Tuning a minibinder against ribosomal protein uL18

The starting design is a helical minibinder of 86 residues, modelled against bacterial uL18, a protein of the large ribosomal subunit.

Target sequence: MNKNKLKAKRQWRRRKGARKTMIGTADKPRLAVYRSLNHVYAQVIDDLEGHTLASASTRDKGMGLDKTGGVEAAKAVGQKLAERASAAGVKKVVFDRGGFQYHGRVKALADGAREGGLQF

Starting binder sequence: MTAQEFMQRSISLLEAIAREFPDPEVAEFVEEARENKNDVEGMLSVVENFFEFAEENASKFSPKVRALVRALQQLFDDYMLQRMNQ

Backbone model:
Amino acid sequence: MNKNKLKAKRQWRRRKGARKTMIGTADKPRLAVYRSLNHVYAQVIDDLEGHTLASASTRDKGMGLDKTGGVEAAKAVGQKLAERASAAGVKKVVFDRGGFQYHGRVKALADGAREGGLQF
Amino acid sequence: MTAQEFMQRSISLLEAIAREFPDPEVAEFVEEARENKNDVEGMLSVVENFFEFAEENASKFSPKVRALVRALQQLFDDYMLQRMNQ
Repeated sequence: MNKNKLKAKRQWRRRKGARKTMIGTADKPRLAVYRSLNHVYAQVIDDLEGHTLASASTRDKGMGLDKTGGVEAAKAVGQKLAERASAAGVKKVVFDRGGFQYHGRVKALADGAREGGLQF
Repeated sequence: MTAQEFMQRSISLLEAIAREFPDPEVAEFVEEARENKNDVEGMLSVVENFFEFAEENASKFSPKVRALVRALQQLFDDYMLQRMNQ
């Protein structure tokens, strides 16, 4: 691993404190994304009320996914999340990227959510 | 499982991985996990970032290290499923 990649990882770790100050409200909830090797999970969270307004993941039944660990599955999760968020009256969110680099599955999920109507 | 159980088990698995796969980045993940022993959102972030490291380094893992990584993955996925259903 070259010095520039290590330096980027250190900068990313310093930015995790900013994540703690991102707060979703009922009018503009927080879109949080979590991923494992095989799955991606997304929640639309009202941090002030302390509850989730909508959620979707590759663990959802009925998604029809052949693979759960790829970008296509992540995009489908984003689309489903937008459907559920819309049903809950949510249009605008604050996207919580956390410490993730904006590519791969995270980007695909965000693209799917935007295509489904979420604004961020 | 409680958030405290998730965090303690995550630390234990990362420590086991560090013993079986000595690497400076894995040592950093262990230290970060210990720093987040009382912060489940921080722990989730550390474990997620470890999975990125694991994807990049999977070809270097012994069967024992792969089993430990799978155990950590299962722990994370179980905790997240529980959390999504609440």

The binder's third and fourth helices lie across the target's strands and adjoining loops, around Tyr34, Arg35, Ser36, Leu37 and Tyr41. Its second helix meets a positively charged target helix at Leu6, Lys9 and Arg13. All structures and changes in binding described here are computed, and none has been checked by experiment. Each round makes its substitutions in the current lead, the best design up to that point, and is judged against it.

Round 1. What does Q73D do in the binder's fourth helix, where Gln73 rests against target Leu37? Prediction: binding is far stronger, and this variant becomes the current lead. Asp73 keeps that contact and adds hydrogen bonds to the target's Leu37 backbone and Asn38, while binder Glu55 replaces Glu52 as the salt-bridge partner of target Arg35. The shorter side chain may simply fit better beside this loop.

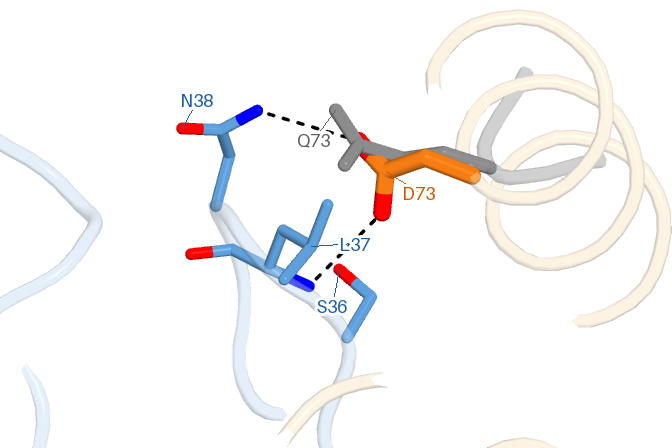
Q73D beside target Ser36, Leu37 and Asn38, with the old side chain in gray, the new one in orange and target residues in blue. The close-ups each come from a single predicted structure, whose polar contacts are dashed; some don't hold up in repeat predictions, and the text doesn't count them.

Round 2. Binder Asp77, a turn further along, hydrogen-bonds to target Ser36 and Tyr41, and through its backbone to Arg59. How does D77Q fare? Prediction: it comes out far behind, so Asp77 stays. Gln77 bonds only to target Arg59, and binder Asp73 and Arg83 lose their bonds to target Asn38 and Tyr34. New salt bridges to the target's charged helix do not compensate. A short carboxylate probably suits the serine and tyrosine hydroxyls better than a longer amide.

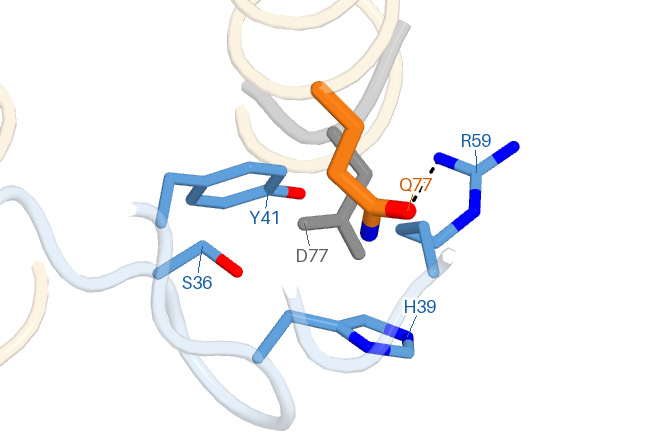
D77Q with target Ser36, His39, Tyr41 and Arg59.

Round 3. Binder Asp73 hydrogen-bonds to the target's Leu37 backbone and Asn38. What happens with the nonpolar D73V? Prediction: binding is about the same, and the lead is unchanged. Val73 touches Leu37 without those bonds. Binder Glu55 loses salt bridges to target Arg35 and Arg105, while binder Glu25 and Glu32 gain them to target Lys9 and Arg13. Compact size may matter more here than hydrogen bonding.

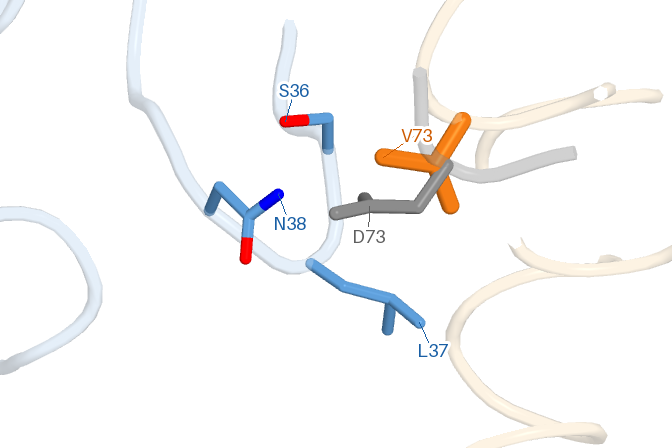
D73V with target Ser36, Leu37 and Asn38.

Round 4. What about D73T, which replaces the same loop-bonded aspartate with a small hydroxyl-bearing residue? Prediction: the two designs are about level, and Asp73 is kept. Thr73 only grazes target Ser36, Leu37 and Asn38, and binder Glu48 gains contact with target Arg35. With aspartate, valine and threonine faring alike, the gain in round 1 plausibly comes from removing the longer glutamine.

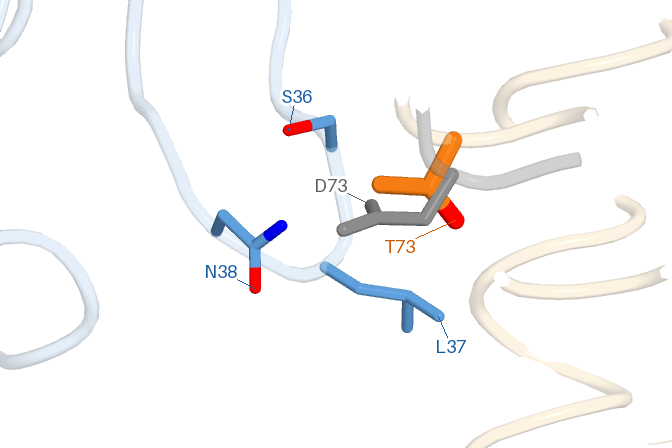
D73T with target Ser36, Leu37 and Asn38.

Round 5. In the binder's third helix, Phe50 has no lasting target contact, while Phe51 lies against target Ser36 and Leu37. What do F50Y and F51Q do together? Prediction: the variant is expected to be a weaker binder and is set aside. Tyr50 stays off the target, and Gln51 hardly reaches target Arg35, Ser36 and Leu37. Binder Glu55 loses its salt bridges, and Asp73 its bond to target Asn38. Losing aromatic cover over the loop is a likely cause, though this round cannot separate the substitutions.

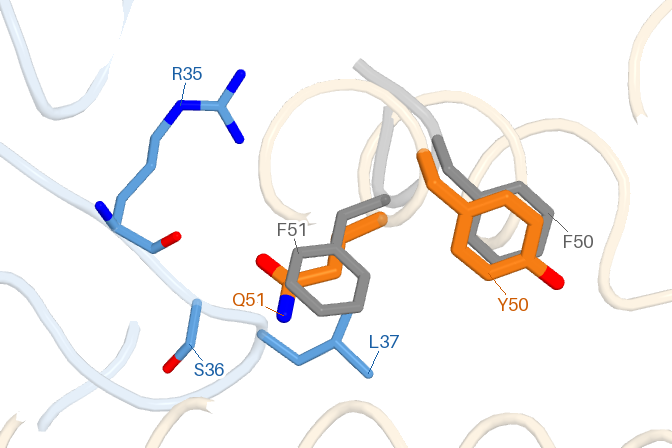
F51Q and F50Y with target Arg35, Ser36 and Leu37.

Round 6. Phe29, in the binder's second helix, makes no consistent contact with the target. Does F29L change anything? Prediction: it comes out ahead and becomes the current lead. Leu29 has no consistent contact either, but the binder shifts on the target. The contacts do not explain the gain; altered packing within the binder is one possibility.

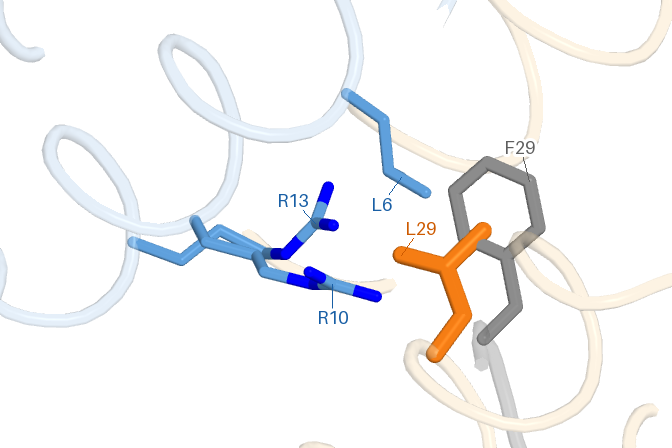
F29L with target Leu6, Arg10 and Arg13.

Round 7. Binder Glu52 now hydrogen-bonds to target Gln101, and binder Asp73 still holds the loop at target Leu37 and Asn38. What follows from E52L with D73Y? Prediction: by the model, the variant is less likely to bind, so neither is kept. Leu52 just brushes target Lys9, and Tyr73 leans on target Ser36 and Leu37 without hydrogen bonds. Binder Phe51 and Glu55 lose touch with Leu37, and Glu55 loses its bridge to target Arg35. The bulky tyrosine may crowd its neighbours off the loop, although E52L could also contribute.

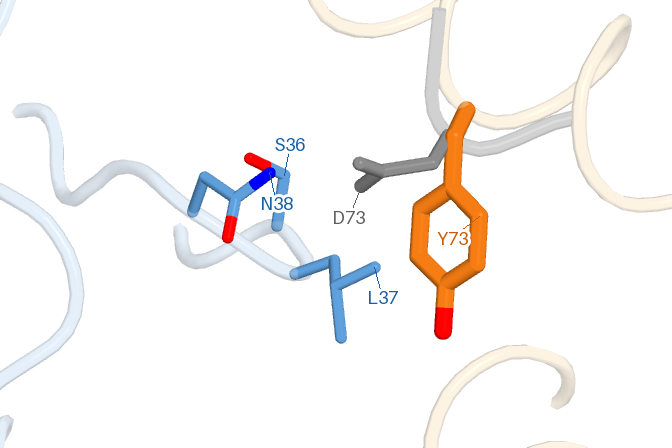
D73Y with target Ser36, Leu37 and Asn38.

Round 8. Leu44, in the binder's third helix, sits against target Tyr34. How does the aromatic L44F compare? Prediction: binding is essentially unchanged, and Leu44 stays. Phe44 meets the same tyrosine and nothing new, suggesting that either hydrophobic side chain covers it adequately.

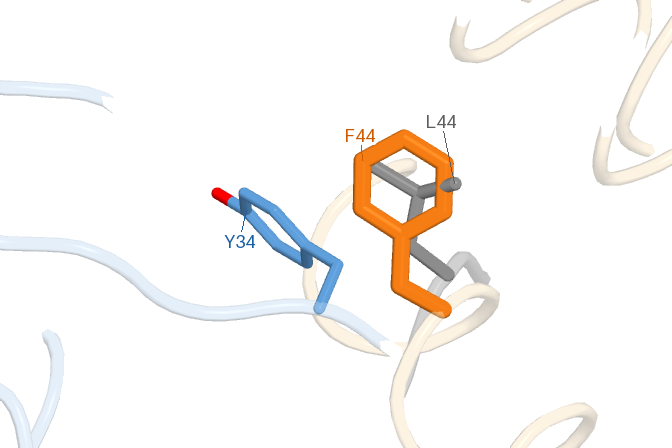
L44F with target Tyr34.

Round 9. What if E52D shortens binder Glu52, the hydrogen-bond partner of target Gln101? Prediction: the variant is about as likely to bind as the lead, which stands. Asp52 forms a salt bridge with target Arg35 instead, apparently trading one polar contact for another of similar worth.

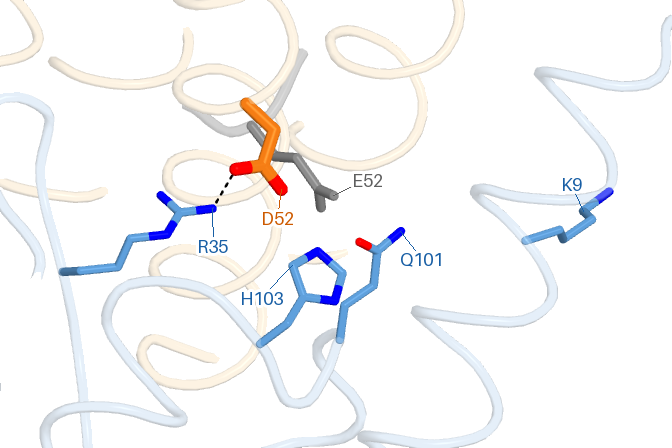
E52D with target Lys9, Arg35, Gln101 and His103.

Round 10. Near the end of the binder's fourth helix, Met84 lies across target Tyr41, Gln43, Ser55 and Ala56. What does M84L do? Prediction: it makes no clear difference, and Met84 is retained. Leu84 keeps these contacts except for Ala56, so a hydrophobic residue of similar size seems sufficient on these strands.

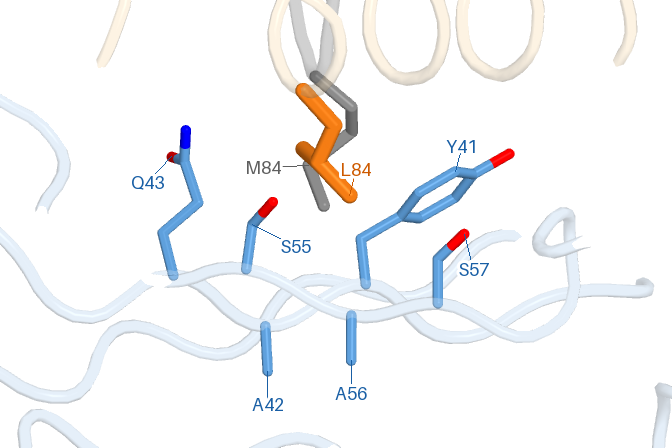
M84L with target Tyr41, Ala42, Gln43, Ser55, Ala56 and Ser57.

Round 11. Binder Phe51 covers target Arg35, Ser36 and Leu37 in the current lead. Does adding a hydroxyl through F51Y matter? Prediction: the variant comes out about even and is not adopted. Tyr51 touches Ser36 and Leu37, the binder shifts, and its Met84 reaches target Ala42. The retained ring probably does much the same job.

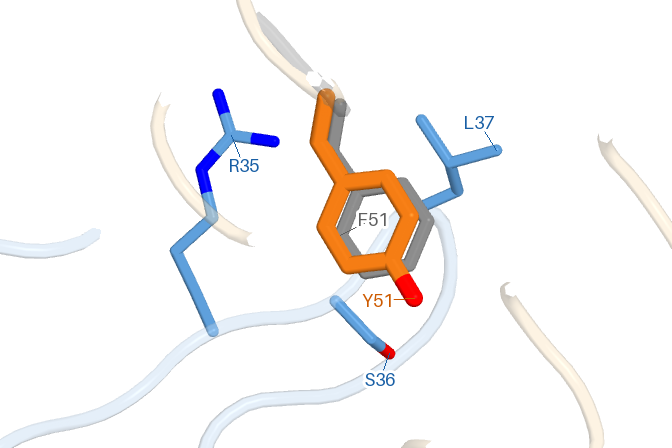
F51Y with target Arg35, Ser36 and Leu37.

Round 12. How does M84W fare where binder Met84 meets target Tyr41, Gln43, Ser55 and Ala56? Prediction: binding is weaker, and the lead holds. Trp84 gives up target Gln43 and reaches Ser57. Binder Glu41 gains contact with target Arg19, but binder Arg83 loses its hydrogen bond to target Tyr34. The large, rigid ring may fit poorly in a spot that accepts methionine or leucine.

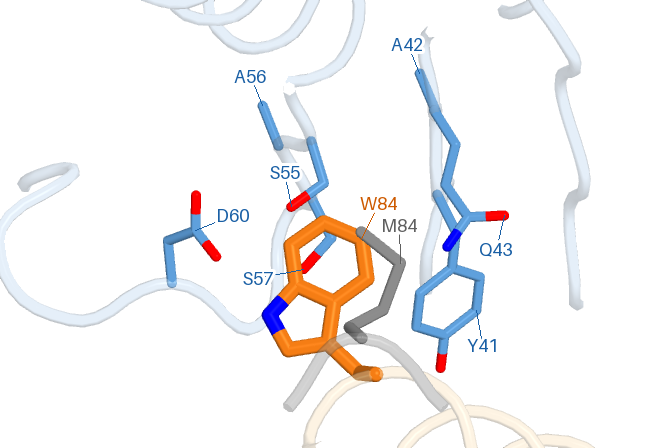
M84W with target Tyr41, Ala42, Gln43, Ser55, Ala56, Ser57 and Asp60.

Round 13. Binder Glu48 touches target Tyr34 and hydrogen-bonds to the Arg35 backbone, while binder Arg83 bonds to that same tyrosine. What do E48M and R83S do together? Prediction: the variant is expected to be a stronger binder, and both enter the current lead. Met48 nestles against target Tyr34, Arg35 and Phe100, while Ser83 only skims target Gln43. Binder Pro24 gains contact with target Leu6, Glu35 a salt bridge to target Arg14, and Asn49 a hydrogen bond to the target's Gly99 backbone. Methionine plausibly suits this aromatic patch better than a charged group, but neither substitution is tested alone.

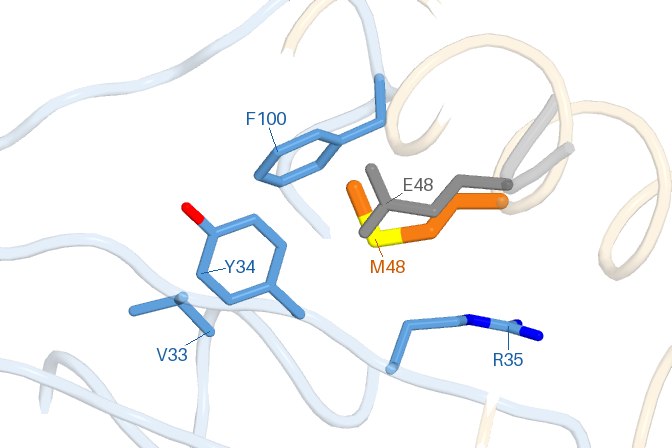
E48M with target Val33, Tyr34, Arg35 and Phe100.

Round 14. Pro24, in the binder's second helix, now rests on target Leu6. What is the effect of P24E? Prediction: binding stays much the same, and Pro24 remains. Glu24 scarcely meets Leu6, which suggests that this outlying contact contributes little.

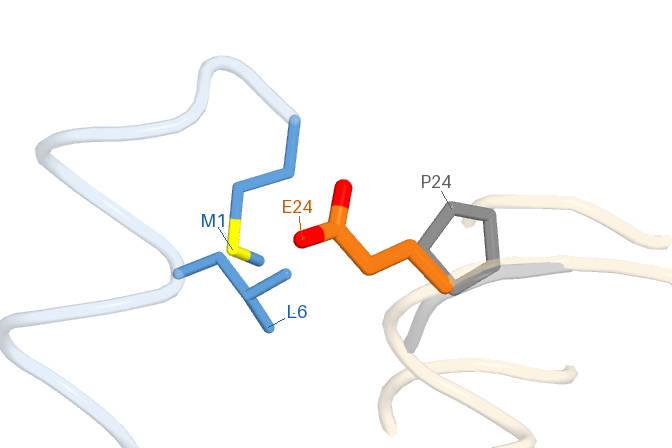
P24E with target Met1 and Leu6.

Round 15. What does F51Q do alone, replacing the binder ring that spans target Arg35, Ser36 and Leu37? Prediction: it comes out behind, and Phe51 stays. Gln51 keeps only Leu37, and binder Asn49 loses its bond to target Gly99. Together with rounds 5 and 11, this suggests that the loop favors a broad aromatic face over a flexible polar chain.

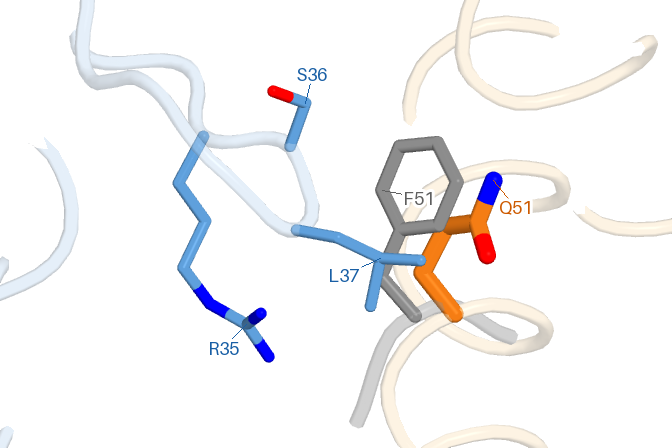
F51Q with target Arg35, Ser36 and Leu37.

Round 16. Met80, in the binder's fourth helix, contacts target Tyr34 and Tyr41. How does the smaller side chain of M80V compare? Prediction: there is no appreciable change, and the lead keeps Met80. Val80 reaches the same tyrosines, so methionine's length appears unnecessary.

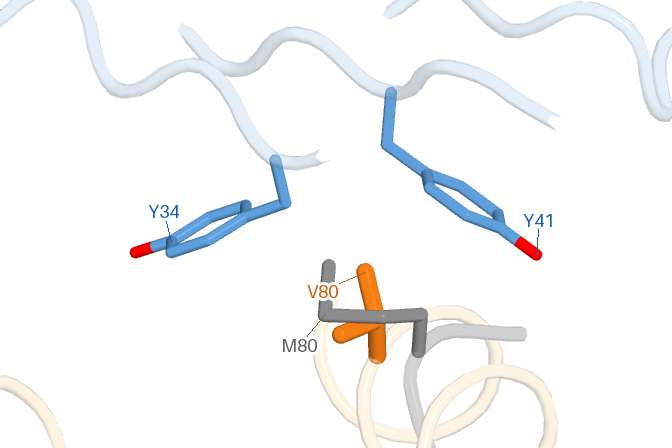
M80V with target Tyr34 and Tyr41.

Round 17. Asn36, in the binder's second helix, makes only glancing contact with target Arg19. What does N36L bring? Prediction: the variant is about level with the lead and is not carried forward. Leu36 finds no stable partner on the target, and the position probably lies too near the rim to matter much.

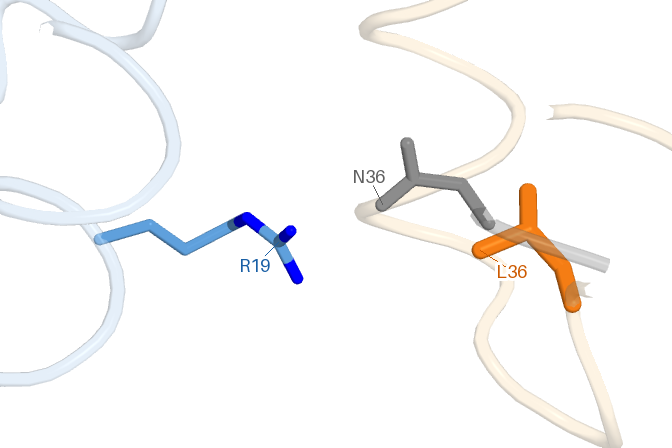
N36L with target Arg19.

Round 18. Binder Met48 touches target Tyr34, Arg35 and Phe100, and binder Met80 touches target Tyr34 and Tyr41. What happens with M48E plus M80F? Prediction: by the model, the variant is far less likely to bind, and the lead stands. Glu48 regains its bond to the Arg35 backbone but misses Phe100, while Phe80 meets the same tyrosines. Binder Phe76 gains contact with target Tyr41, but binder Pro24, Glu41 and Asn49 lose their respective links to target Leu6, Tyr34 and Gly99. Charge and bulk together may unsettle the fit around Tyr34, though each substitution's share is unknown.

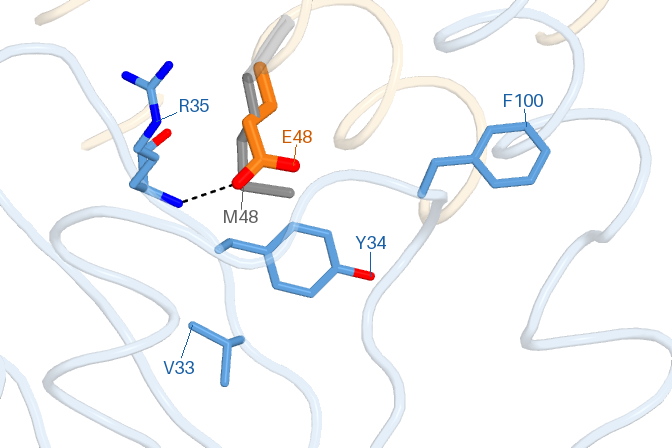
M48E with target Val33, Tyr34, Arg35 and Phe100.

The best design overall is the lead from round 13, carrying F29L, E48M, Q73D and R83S. Its predicted binding is far stronger than that of the starting design, and its interface is modelled with confidence.

Final binder sequence: MTAQEFMQRSISLLEAIAREFPDPEVAELVEEARENKNDVEGMLSVVMNFFEFAEENASKFSPKVRALVRALDQLFDDYMLQSMNQ

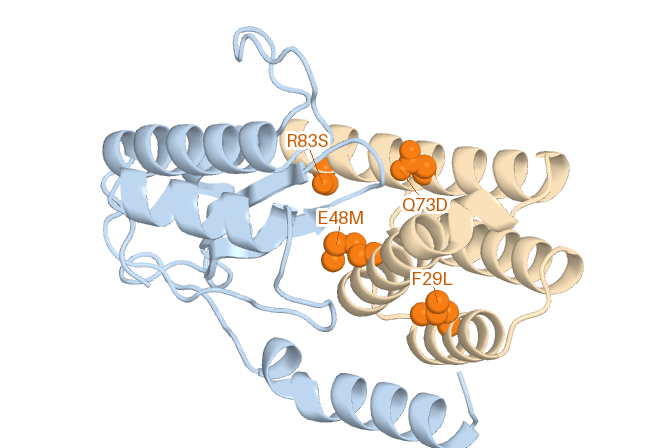
The whole final complex, with the target in pale blue, the binder in pale orange and side chains that differ from the start as orange spheres.

For this target, the predictions favor hydrophobic cover over its Tyr34, Tyr41 and Phe100, supplied by binder positions 44, 48, 76, 80 and 84. Leucine or phenylalanine serves at 44, methionine or valine at 80, and methionine or leucine at 84, while Phe76 is untested. Met48 is favored in combination with Ser83, and away from the interface binder Leu29 is preferred to phenylalanine.

Around the target loop from Ser36 to Asn38, the predictions favor an aromatic ring at binder position 51, a compact residue such as aspartate, valine or threonine at 73, and aspartate at 77 to accept hydrogen bonds from target Ser36 and Tyr41. Glutamates in the binder's second helix and at 55 complement the target's lysine and arginines in the model, though extra salt bridges do not offset the loss of Asp77.

The predictions argue against glutamine at binder positions 51, 73 and 77 and tryptophan at 84. They also disfavor pairing Leu52 with Tyr73, or Glu48 with Phe80.